The surface covered by this antibody Fv was a largely helical stretch of a phasin domain-containing protein from Sphingomonas. It included a short loop and mixed many charged and polar side chains with a few nonpolar ones.

Target sequence: MTDDRNDMGRAAADAAQNATDRMRASGQHMLESGSTISTKILDQVESNTQEAFAAMRAAAQAKDLSQVMQIQSDYLRTQGQRSMEQAREIGQLIMQFGRASVSPGGGSDAA

Starting Fv: VH: QVQLLESGAELARPGASVKLSCKASGYTFTFYDMQWVRQRPGQGLEWIGAIDPGDGDTRYSQKFKGKATLTADTSSSTASMQLSSLASEDSAVYYCARIQSRRSYWGQGTSVTVSS VL: DIQMTQSPSSLSASLGGKVTITCKANQDDGILIAWYQHKPGKGPRLLIYYNLFLASGISSRFSGSGSGRDYSFSISNLEPEDAATYYCLQSQDDLITFGGGTKLEIK

The two are predicted to dock like this:
């Protein structure tokens, strides 16, 4: 009876450790995924800010109104393109989180 | 890491046509115009035209109207330029490029040689 | 249509020196000029945008100026790597025009 209790106790401890390891891995994945999205959003905000200031500095140094209008037109067109790309990037990351959350650990080691 | 990968060198006879391709990666192909530029030996850069892959709209330099035809295949993220009625003066290096005010990205260039 | 007349077509200069290249537009419509460097076997590289601003990663040895119809580009403290052909570029109304190019040789 004692040897059977020791084996059952060891199996229960192994099962509990495996469950704890899976919970820890899932929690770490969610944390890393949230950090990745937050970092991407910060990168996008920094990029948008740099582009806006570049346009403002160029407009401030423009020789005449025609150059100011051309700089502003160019900025708006480029910002439209950049905003679409930024939305796509965030959407792709959200989709990656959805796939990983549904199937954590399975075949997701593509670097 | 925007990359533009152009097709290989072409050798053609006068009067023939060739089709050059440019495969885009690292960005959303339909969001940006694709430009085409050539450089003849010993000459400067010449703008050929551009295509908006999103709606297929094209623009051409007057010199290249009737010579160049630009297309885009969104399923493969590939822009193409067909050069028709080739002559010796069409021998050049041809570039695809994404040209913006503060940034530009260029392919490696495709050499086209037209000889009889 | 905007045309850009670039001069000189070629020039030669010594290491450590300074060169100036000009582009002249045929119209004064508030044109914004970019400057490109082109070396054989490579695609052109953007140096200056909006007449005077350095592109990302470009040395402050490069500079641009100008307005109206007259635009200038300068390289100071010339280095051997500056041997290349230089072009002005404008893209008003979604049409692109290059200047004729300036071939710079370093003696």
């Amino acid at each position: 009876m004692t040897d059977d209790r020791n084996d059952m106790g060891r199996a229960a401890a192994d099962a509990a450790q495996n469950a704890t390891d899976r919970m820890r891995a899932s929690g770490q994945h969610m944390l890393e995924s949230g950090s990745t999205i937050s970092t991407k959003i910060l990168d996008q905000v920094e990029s948008n800010t740099q582009e806006a200031f570049a346009a403002m500095r160029a407009a401030a140094q423009a020789k005449d109104l025609s150059q100011v209008m051309q700089i502003q037109s160019d900025y708006l067109r480029t910002q439209g393109q950049r905003s679409m790309e930024q939305a796509r990037e965030i959407g792709q990351l959200i989709m990656q989180f959805g796939r990983a959350s549904v199937s954590p650990g399975g075949g997701s080691d593509a670097a | 890491q925007v990359q533009l990968l152009e097709s290989g060198a072409e050798l053609a006879r006068p009067g023939a046509s060739v089709k050059l391709s440019c495969k885009a990666s690292g960005y959303t192909f339909t969001f940006y115009d694709m430009q085409w530029v050539r450089q003849r030996p010993g000459q400067g850069l010449e703008w050929i035209g551009a295509i908006d892959p999103g709606d297929g709209d094209t623009r051409y330099s007057q010199k290249f109207k009737g010579k160049a035809t630009l297309t885009a295949d969104t399923s493969s993220s590939t822009a193409s330029m067909q050069l028709s009625s080739l002559a010796s003066e069409d021998s050049a290096v041809y570039y695809c490029a994404r040209i913006q005010s503060r940034r530009s990205y260029w392919g490696q260039g495709t050499s086209v040689t037209v000889s009889s | 249509d905007i045309q850009m007349t670039q001069s000189p077509s070629s020039l030669s200069a010594s290491l450590g020196g300074k060169v100036t290249i000009t582009c002249k537009a045929n119209q004064d419509d508030g044109i914004l000029i970019a400057w490109y460097q082109h070396k054989p076997g490579k695609g052109p590289r953007l140096l200056i945008y909006y007449n005077l601003f350095l592109a990302s990663g470009i040395s402050s040895r490069f500079s641009g100026s100008g307005s109206g119809r007259d635009y200038s580009f300068s390289i100071s403290n010339l280095e051997p790597e500056d041997a290349a052909t230089y072009y002005c570029l404008q893209s008003q109304d979604d049409l692109i025009t290059f200047g004729g190019g300036t071939k710079l040789e370093i003696k």

All structures and binding effects described here were computed, and none was measured. Antibody residues carry HC for the heavy chain or LC for the light chain, numbered sequentially along each, while residues without a prefix belong to the target.

In the starting model, CDR-H1 lay against the target from Q81 to R88, and CDR-H3 made polar contacts with E51, D74 and Q81. The light chain covered A58, I71 and the loop between them. Each design was built on the best one so far, called the reference, and compared with it. Mutations were carried forward only when their design became the reference.

HC F31Y + LC L52F was predicted to impair binding. In CDR-H1, HC F31 had rested on M84 and E85, whereas the tyrosine lay against R82, E85, Q86 and E89 and hydrogen-bonded to E89. LC F52 in CDR-L2 reached K63. The antibody shifted and gained contacts elsewhere, but HC T28 lost its hold on E85 and R88, which may have outweighed those gains.

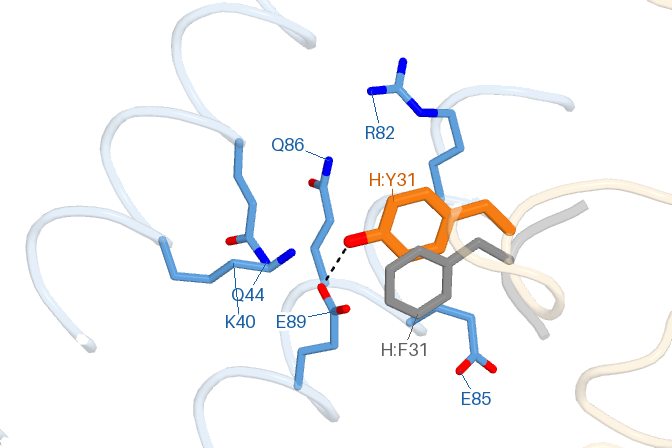
HC F31Y is shown near R82, E85, Q86 and E89 with the old binder laid onto the new pose, the old side chain in gray, the new one in orange and target residues in blue. Dashes in these pictures mark polar contacts in a single prediction; only those that persist from model to model count as bonds in the text.

The framework mutation LC Y49F was expected to hurt. The tyrosine had only grazed A54, yet without its hydroxyl the antibody could not be placed reliably on the target. So faint a contact did not explain the result.

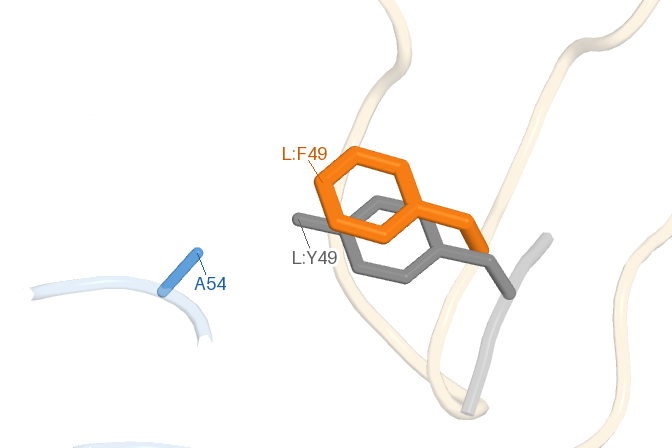
LC Y49F is shown beside target A54.

With LC G30A + LC Y50L, the modelled interface deteriorated sharply, leaving no dependable pose. LC G30 in CDR-L1 had skimmed the region around D64, while LC Y50 in CDR-L2 had covered A58 and I71 and hydrogen-bonded to D74. Leucine may have been a poor substitute for that broad ring, although the alanine could also have contributed.

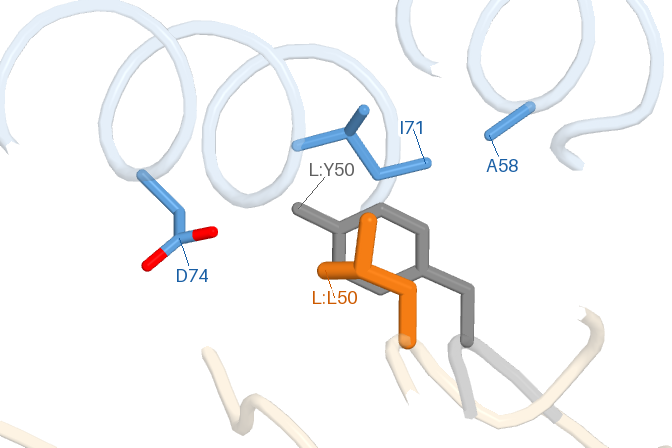
LC Y50L is shown with target A58, I71 and D74.

HC Y27L + LC L32G was predicted to impair binding severely. HC Y27 in CDR-H1 had hardly reached E85, but LC L32 in CDR-L1 had nestled among Q67, Q70 and I71. Glycine offers no side chain to fill that space, a plausible cost, though the new pose was uncertain and neither mutation was tried alone.

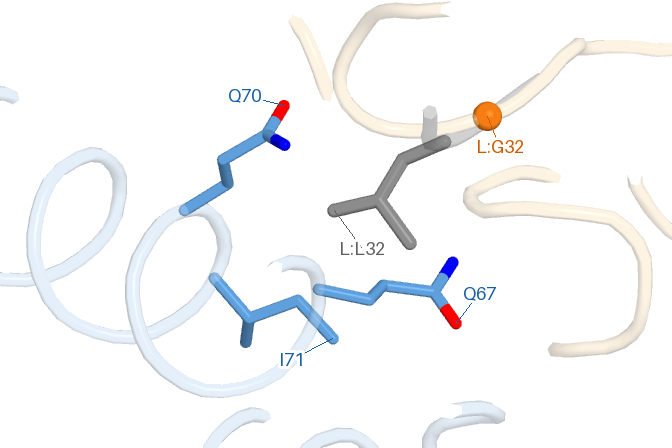
LC L32G is shown with target Q67, Q70 and I71.

HC D52Y + LC G30N was predicted to improve binding, and this design became the reference. HC position 52 in CDR-H2 had no lasting target contact before or after. Where the glycine had only skimmed the surface, LC N30 settled against K63 and Q67, hydrogen-bonded to D64 and made a backbone hydrogen bond with Q67. Backbone hydrogen bonds also changed elsewhere, with HC F31 gaining one to Q81 and LC D29 losing one to S66. A small amide plausibly suited the polar loop, but the gain belonged to the pair of mutations.

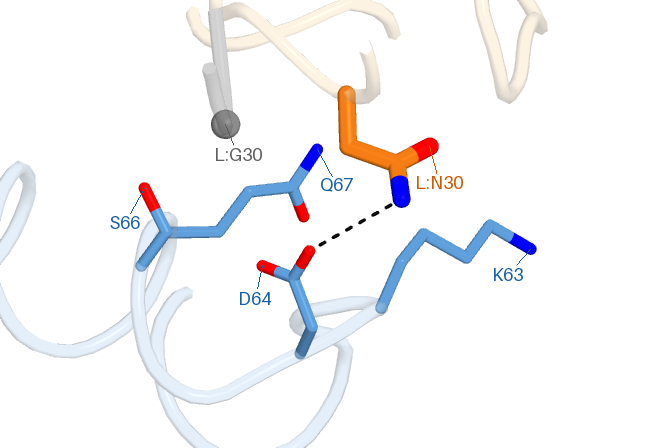
LC G30N is shown with target K63, D64, S66 and Q67.

HC D55S was expected to hurt badly. This CDR-H2 aspartate had made no consistent contact with the target, and the serine design gave no trustworthy pose. The contacts offered no explanation, though an effect on loop shape was possible.

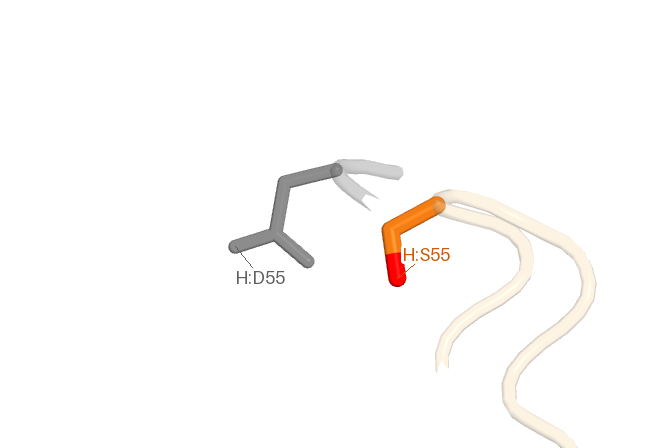
HC D55S is shown with no target residue near enough to draw.

LC N30Y made the modelled interface deteriorate greatly. The asparagine's packing and hydrogen bonds around the target loop disappeared, and the tyrosine found no stable partner. Nearby, LC L32 also lost touch with Q67. The ring was probably too bulky for the place the amide had occupied.

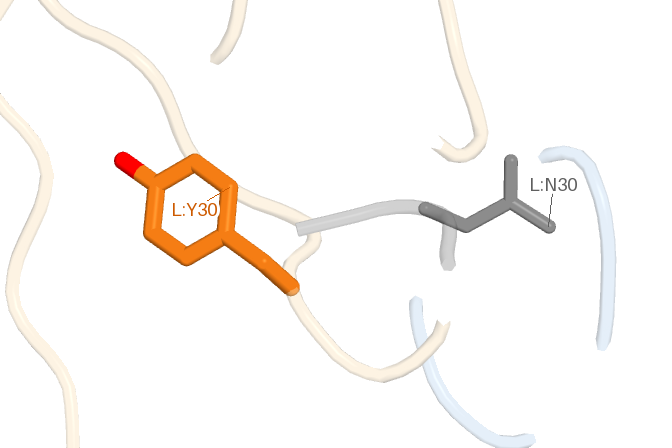
LC N30Y is shown with the old binder laid onto the new pose and no target residue within drawing range.

HC Q100E + LC S91N left predicted binding about the same, so the reference stayed. HC Q100 in CDR-H3 had hydrogen-bonded to Q81, whereas the glutamate merely brushed T78. LC position 91 in CDR-L3 engaged the target in neither form. The bond to Q81 therefore seemed dispensable, at least in this combination.

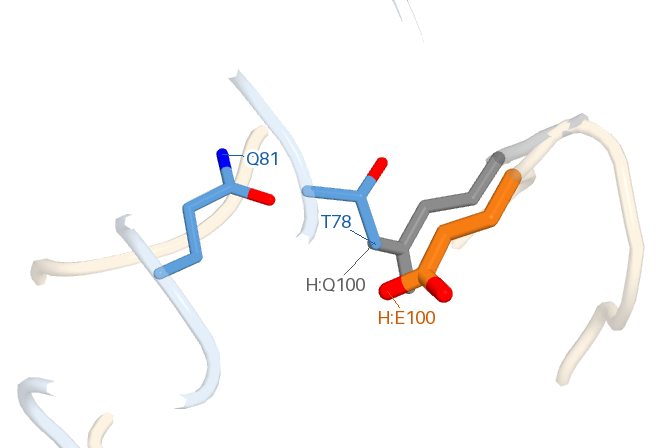
HC Q100E is shown with target T78 and Q81.

For HC R103N + LC N51Q, the prediction was strongly impaired binding. HC R103 in CDR-H3 had formed a salt bridge with E51, despite lying near the positive R82, and the neutral asparagine kept no steady contact. LC position 51 in CDR-L2 still only grazed Q67, but LC N30 lost its hydrogen bonds to D64 and Q67. Both the missing charge pair and the loosened loop contact may have mattered.

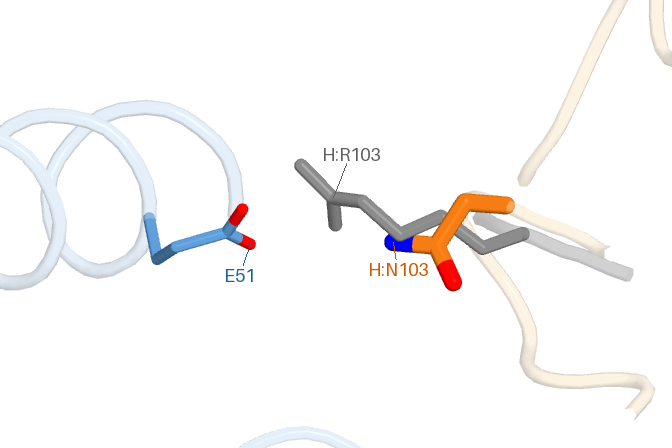
HC R103N is shown beside target E51.

LC L32H was expected to hurt considerably. The leucine had fitted against Q67, Q70 and I71, and with histidine no reliable pose emerged. This single mutation suggested that the site preferred an aliphatic side chain to a flat, more polar ring.

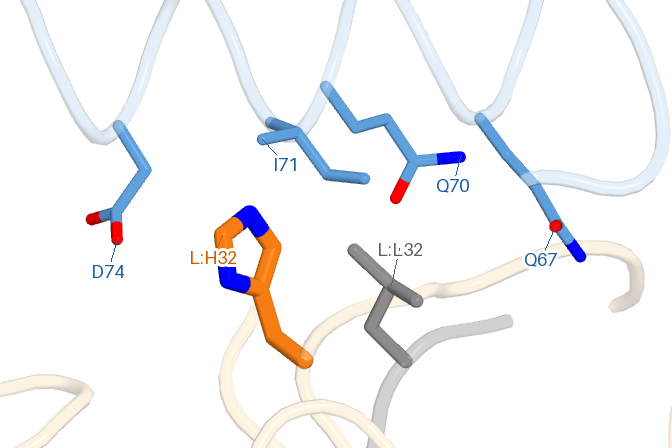
LC L32H is shown with target Q67, Q70, I71 and D74.

Under HC S101E + LC L32Q + LC Y49V + LC Q92T, the modelled interface deteriorated severely, and the pose was unresolved. HC S101 in CDR-H3 had hydrogen-bonded to D74, so glutamate there risked repulsion between acids. LC L32Q made a packing residue polar, while LC Y49 and LC Q92 had only brushed A54 and Q70, respectively. The damage could not be assigned to any one mutation.

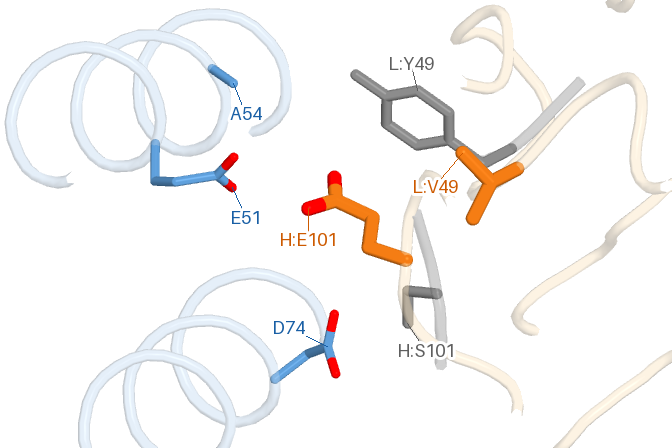
HC S101E and LC Y49V are shown near target E51, A54 and D74, with the variant laid onto the earlier design's pose.

HC S101G on its own was predicted to impair binding greatly, and the antibody's placement became uncertain. Glycine removed the hydroxyl that had bonded to D74 and may also have made CDR-H3 more flexible. A small hydrogen-bond donor appeared to suit this position, an inference consistent with the glutamate design too.

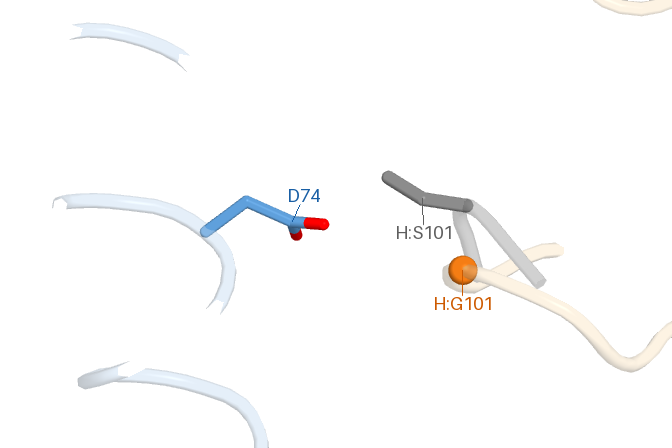
HC S101G is shown beside target D74, with the variant laid onto the earlier design's pose.

LC Q92R was expected to help, and it was carried into the new reference. The CDR-L3 glutamine had lightly touched Q70, and the arginine made similarly faint contact with S66 and Q70. No new salt bridge or hydrogen bond appeared, so the contacts left the gain unexplained.

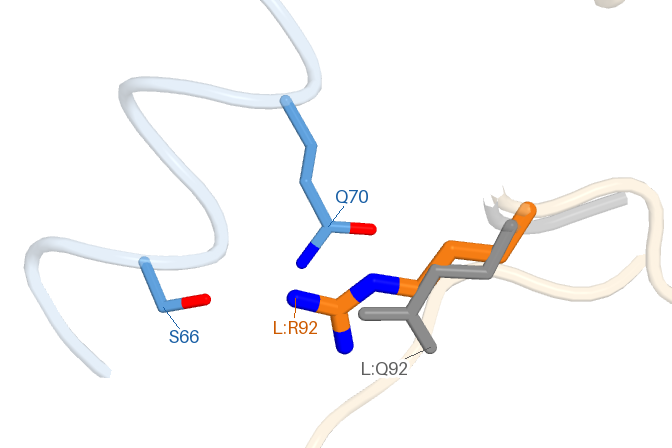
LC Q92R is shown with target S66 and Q70.

With LC S91K, predicted binding was essentially unchanged, and the reference was kept. The serine had made no lasting contact, whereas the lysine brought a positive charge close to R77. Meanwhile HC D33 gained a salt bridge with R77, so attraction and repulsion may have roughly cancelled.

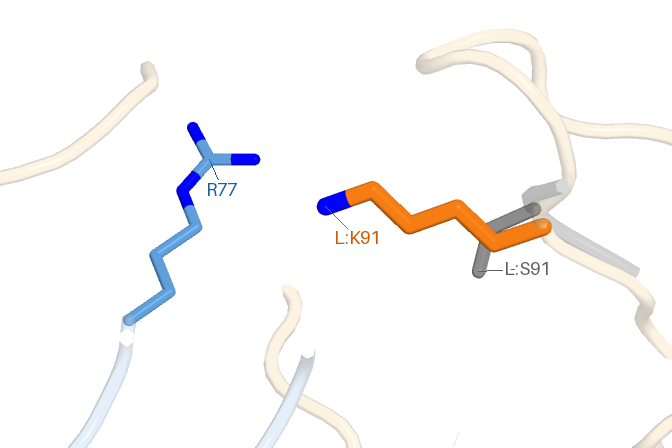
LC S91K is shown beside target R77.

HC Y32L was predicted to impair binding. The CDR-H1 tyrosine had spanned Q81 and E85, but leucine reached only Q81. The hydrogen bonds from HC Q100 to Q81 and from HC S101 to D74 also vanished, hinting that the ring had helped to seat CDR-H3 on the target.

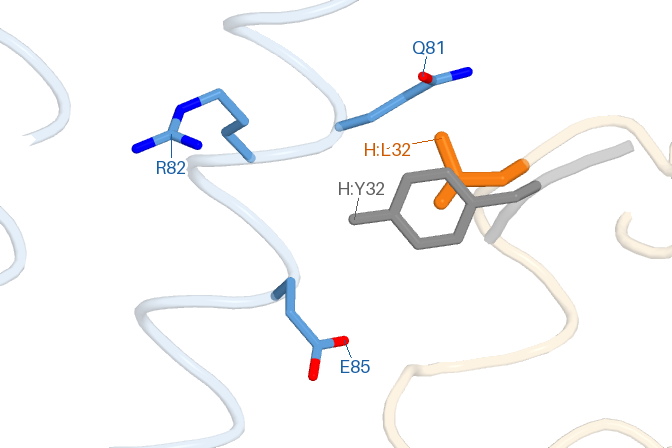
HC Y32L is shown with target Q81, R82 and E85.

With HC F29L + HC D57G + LC Y50F + LC S91K, the modelled interface improved, and this design became the reference. The heavy-chain positions, in CDR-H1 and CDR-H2, had no persistent target contact in either form, and LC K91 again sat near R77. LC F50 gave up the hydrogen bond to D74 but lay against it while still covering A58 and I71. Elsewhere, HC F31 reached R88 and LC N30 added a backbone hydrogen bond with Q70. Set beside the earlier leucine, this suggested that the ring at LC position 50 mattered more than its hydroxyl, although neither design isolated that position.

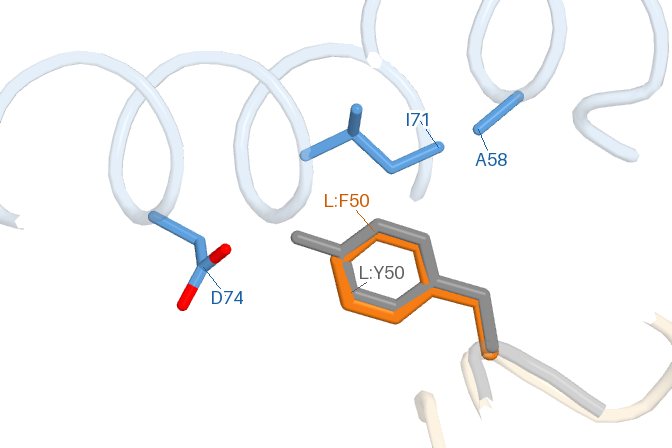
LC Y50F is shown with target A58, I71 and D74.

LC N30K was expected to hurt. The lysine formed a salt bridge with D64 and kept the backbone hydrogen bonds with Q67 and Q70, but it lost the asparagine's packing on K63 and Q67. Across the interface, HC T28 lost hydrogen bonds to E85 and R88, while HC Y32 gained one to E85. As with tyrosine, a larger side chain seemed to fit the loop less well, even with a complementary charge.

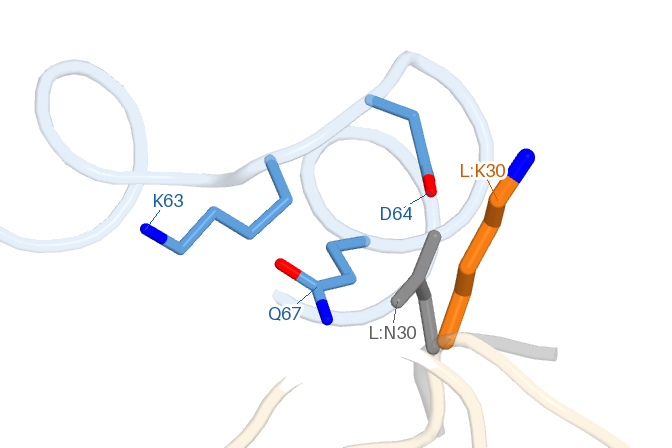
LC N30K is shown with target K63, D64 and Q67.

The best design overall carried HC F29L + HC D52Y + HC D57G + LC G30N + LC Y50F + LC S91K + LC Q92R. It was predicted to improve binding greatly over the start, and its interface was modelled with confidence.

Final Fv: VH: QVQLLESGAELARPGASVKLSCKASGYTLTFYDMQWVRQRPGQGLEWIGAIYPGDGGTRYSQKFKGKATLTADTSSSTASMQLSSLASEDSAVYYCARIQSRRSYWGQGTSVTVSS VL: DIQMTQSPSSLSASLGGKVTITCKANQDDNILIAWYQHKPGKGPRLLIYFNLFLASGISSRFSGSGSGRDYSFSISNLEPEDAATYYCLQKRDDLITFGGGTKLEIK

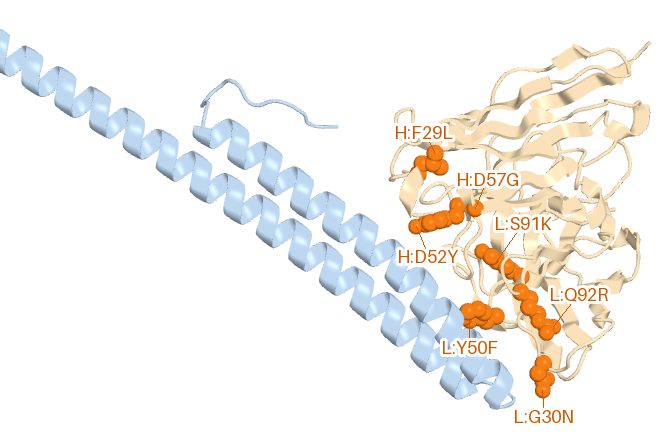
The whole final complex is shown with the target in pale blue, the binder in pale orange and the side chains that differ from the start as orange spheres.

Against this target, the predictions favored a light chain with a compact amide at LC position 30 for K63, D64 and Q67, and a leucine at LC position 32 for Q67, Q70 and I71. An aromatic ring appeared to suit LC position 50, over A58 and I71. Arginine was preferred to glutamine at LC position 92, for no evident structural reason. LC F53 on A58 and Q61, and the salt bridge from LC D94 to R77, completed this side, though neither residue was varied.

On the heavy chain, the favored design kept a small hydroxyl at HC S101 for D74 and positive charges at HC R102 and HC R103 for E51. HC T28 supplied hydrogen bonds, and HC F31 and HC Y32 aromatic packing, along the helix from Q81 to R88.

The predictions argued against large side chains at LC position 30, glycine or polar residues at LC position 32, and leucine in place of the interface rings. They also disfavored designs that removed the CDR-H3 partners of D74 and E51, or replaced LC Y49 or HC D55 despite their slight or absent contacts. Overall, they favored preserving the fit across both chains over adding a hydrogen bond or salt bridge that disturbed it.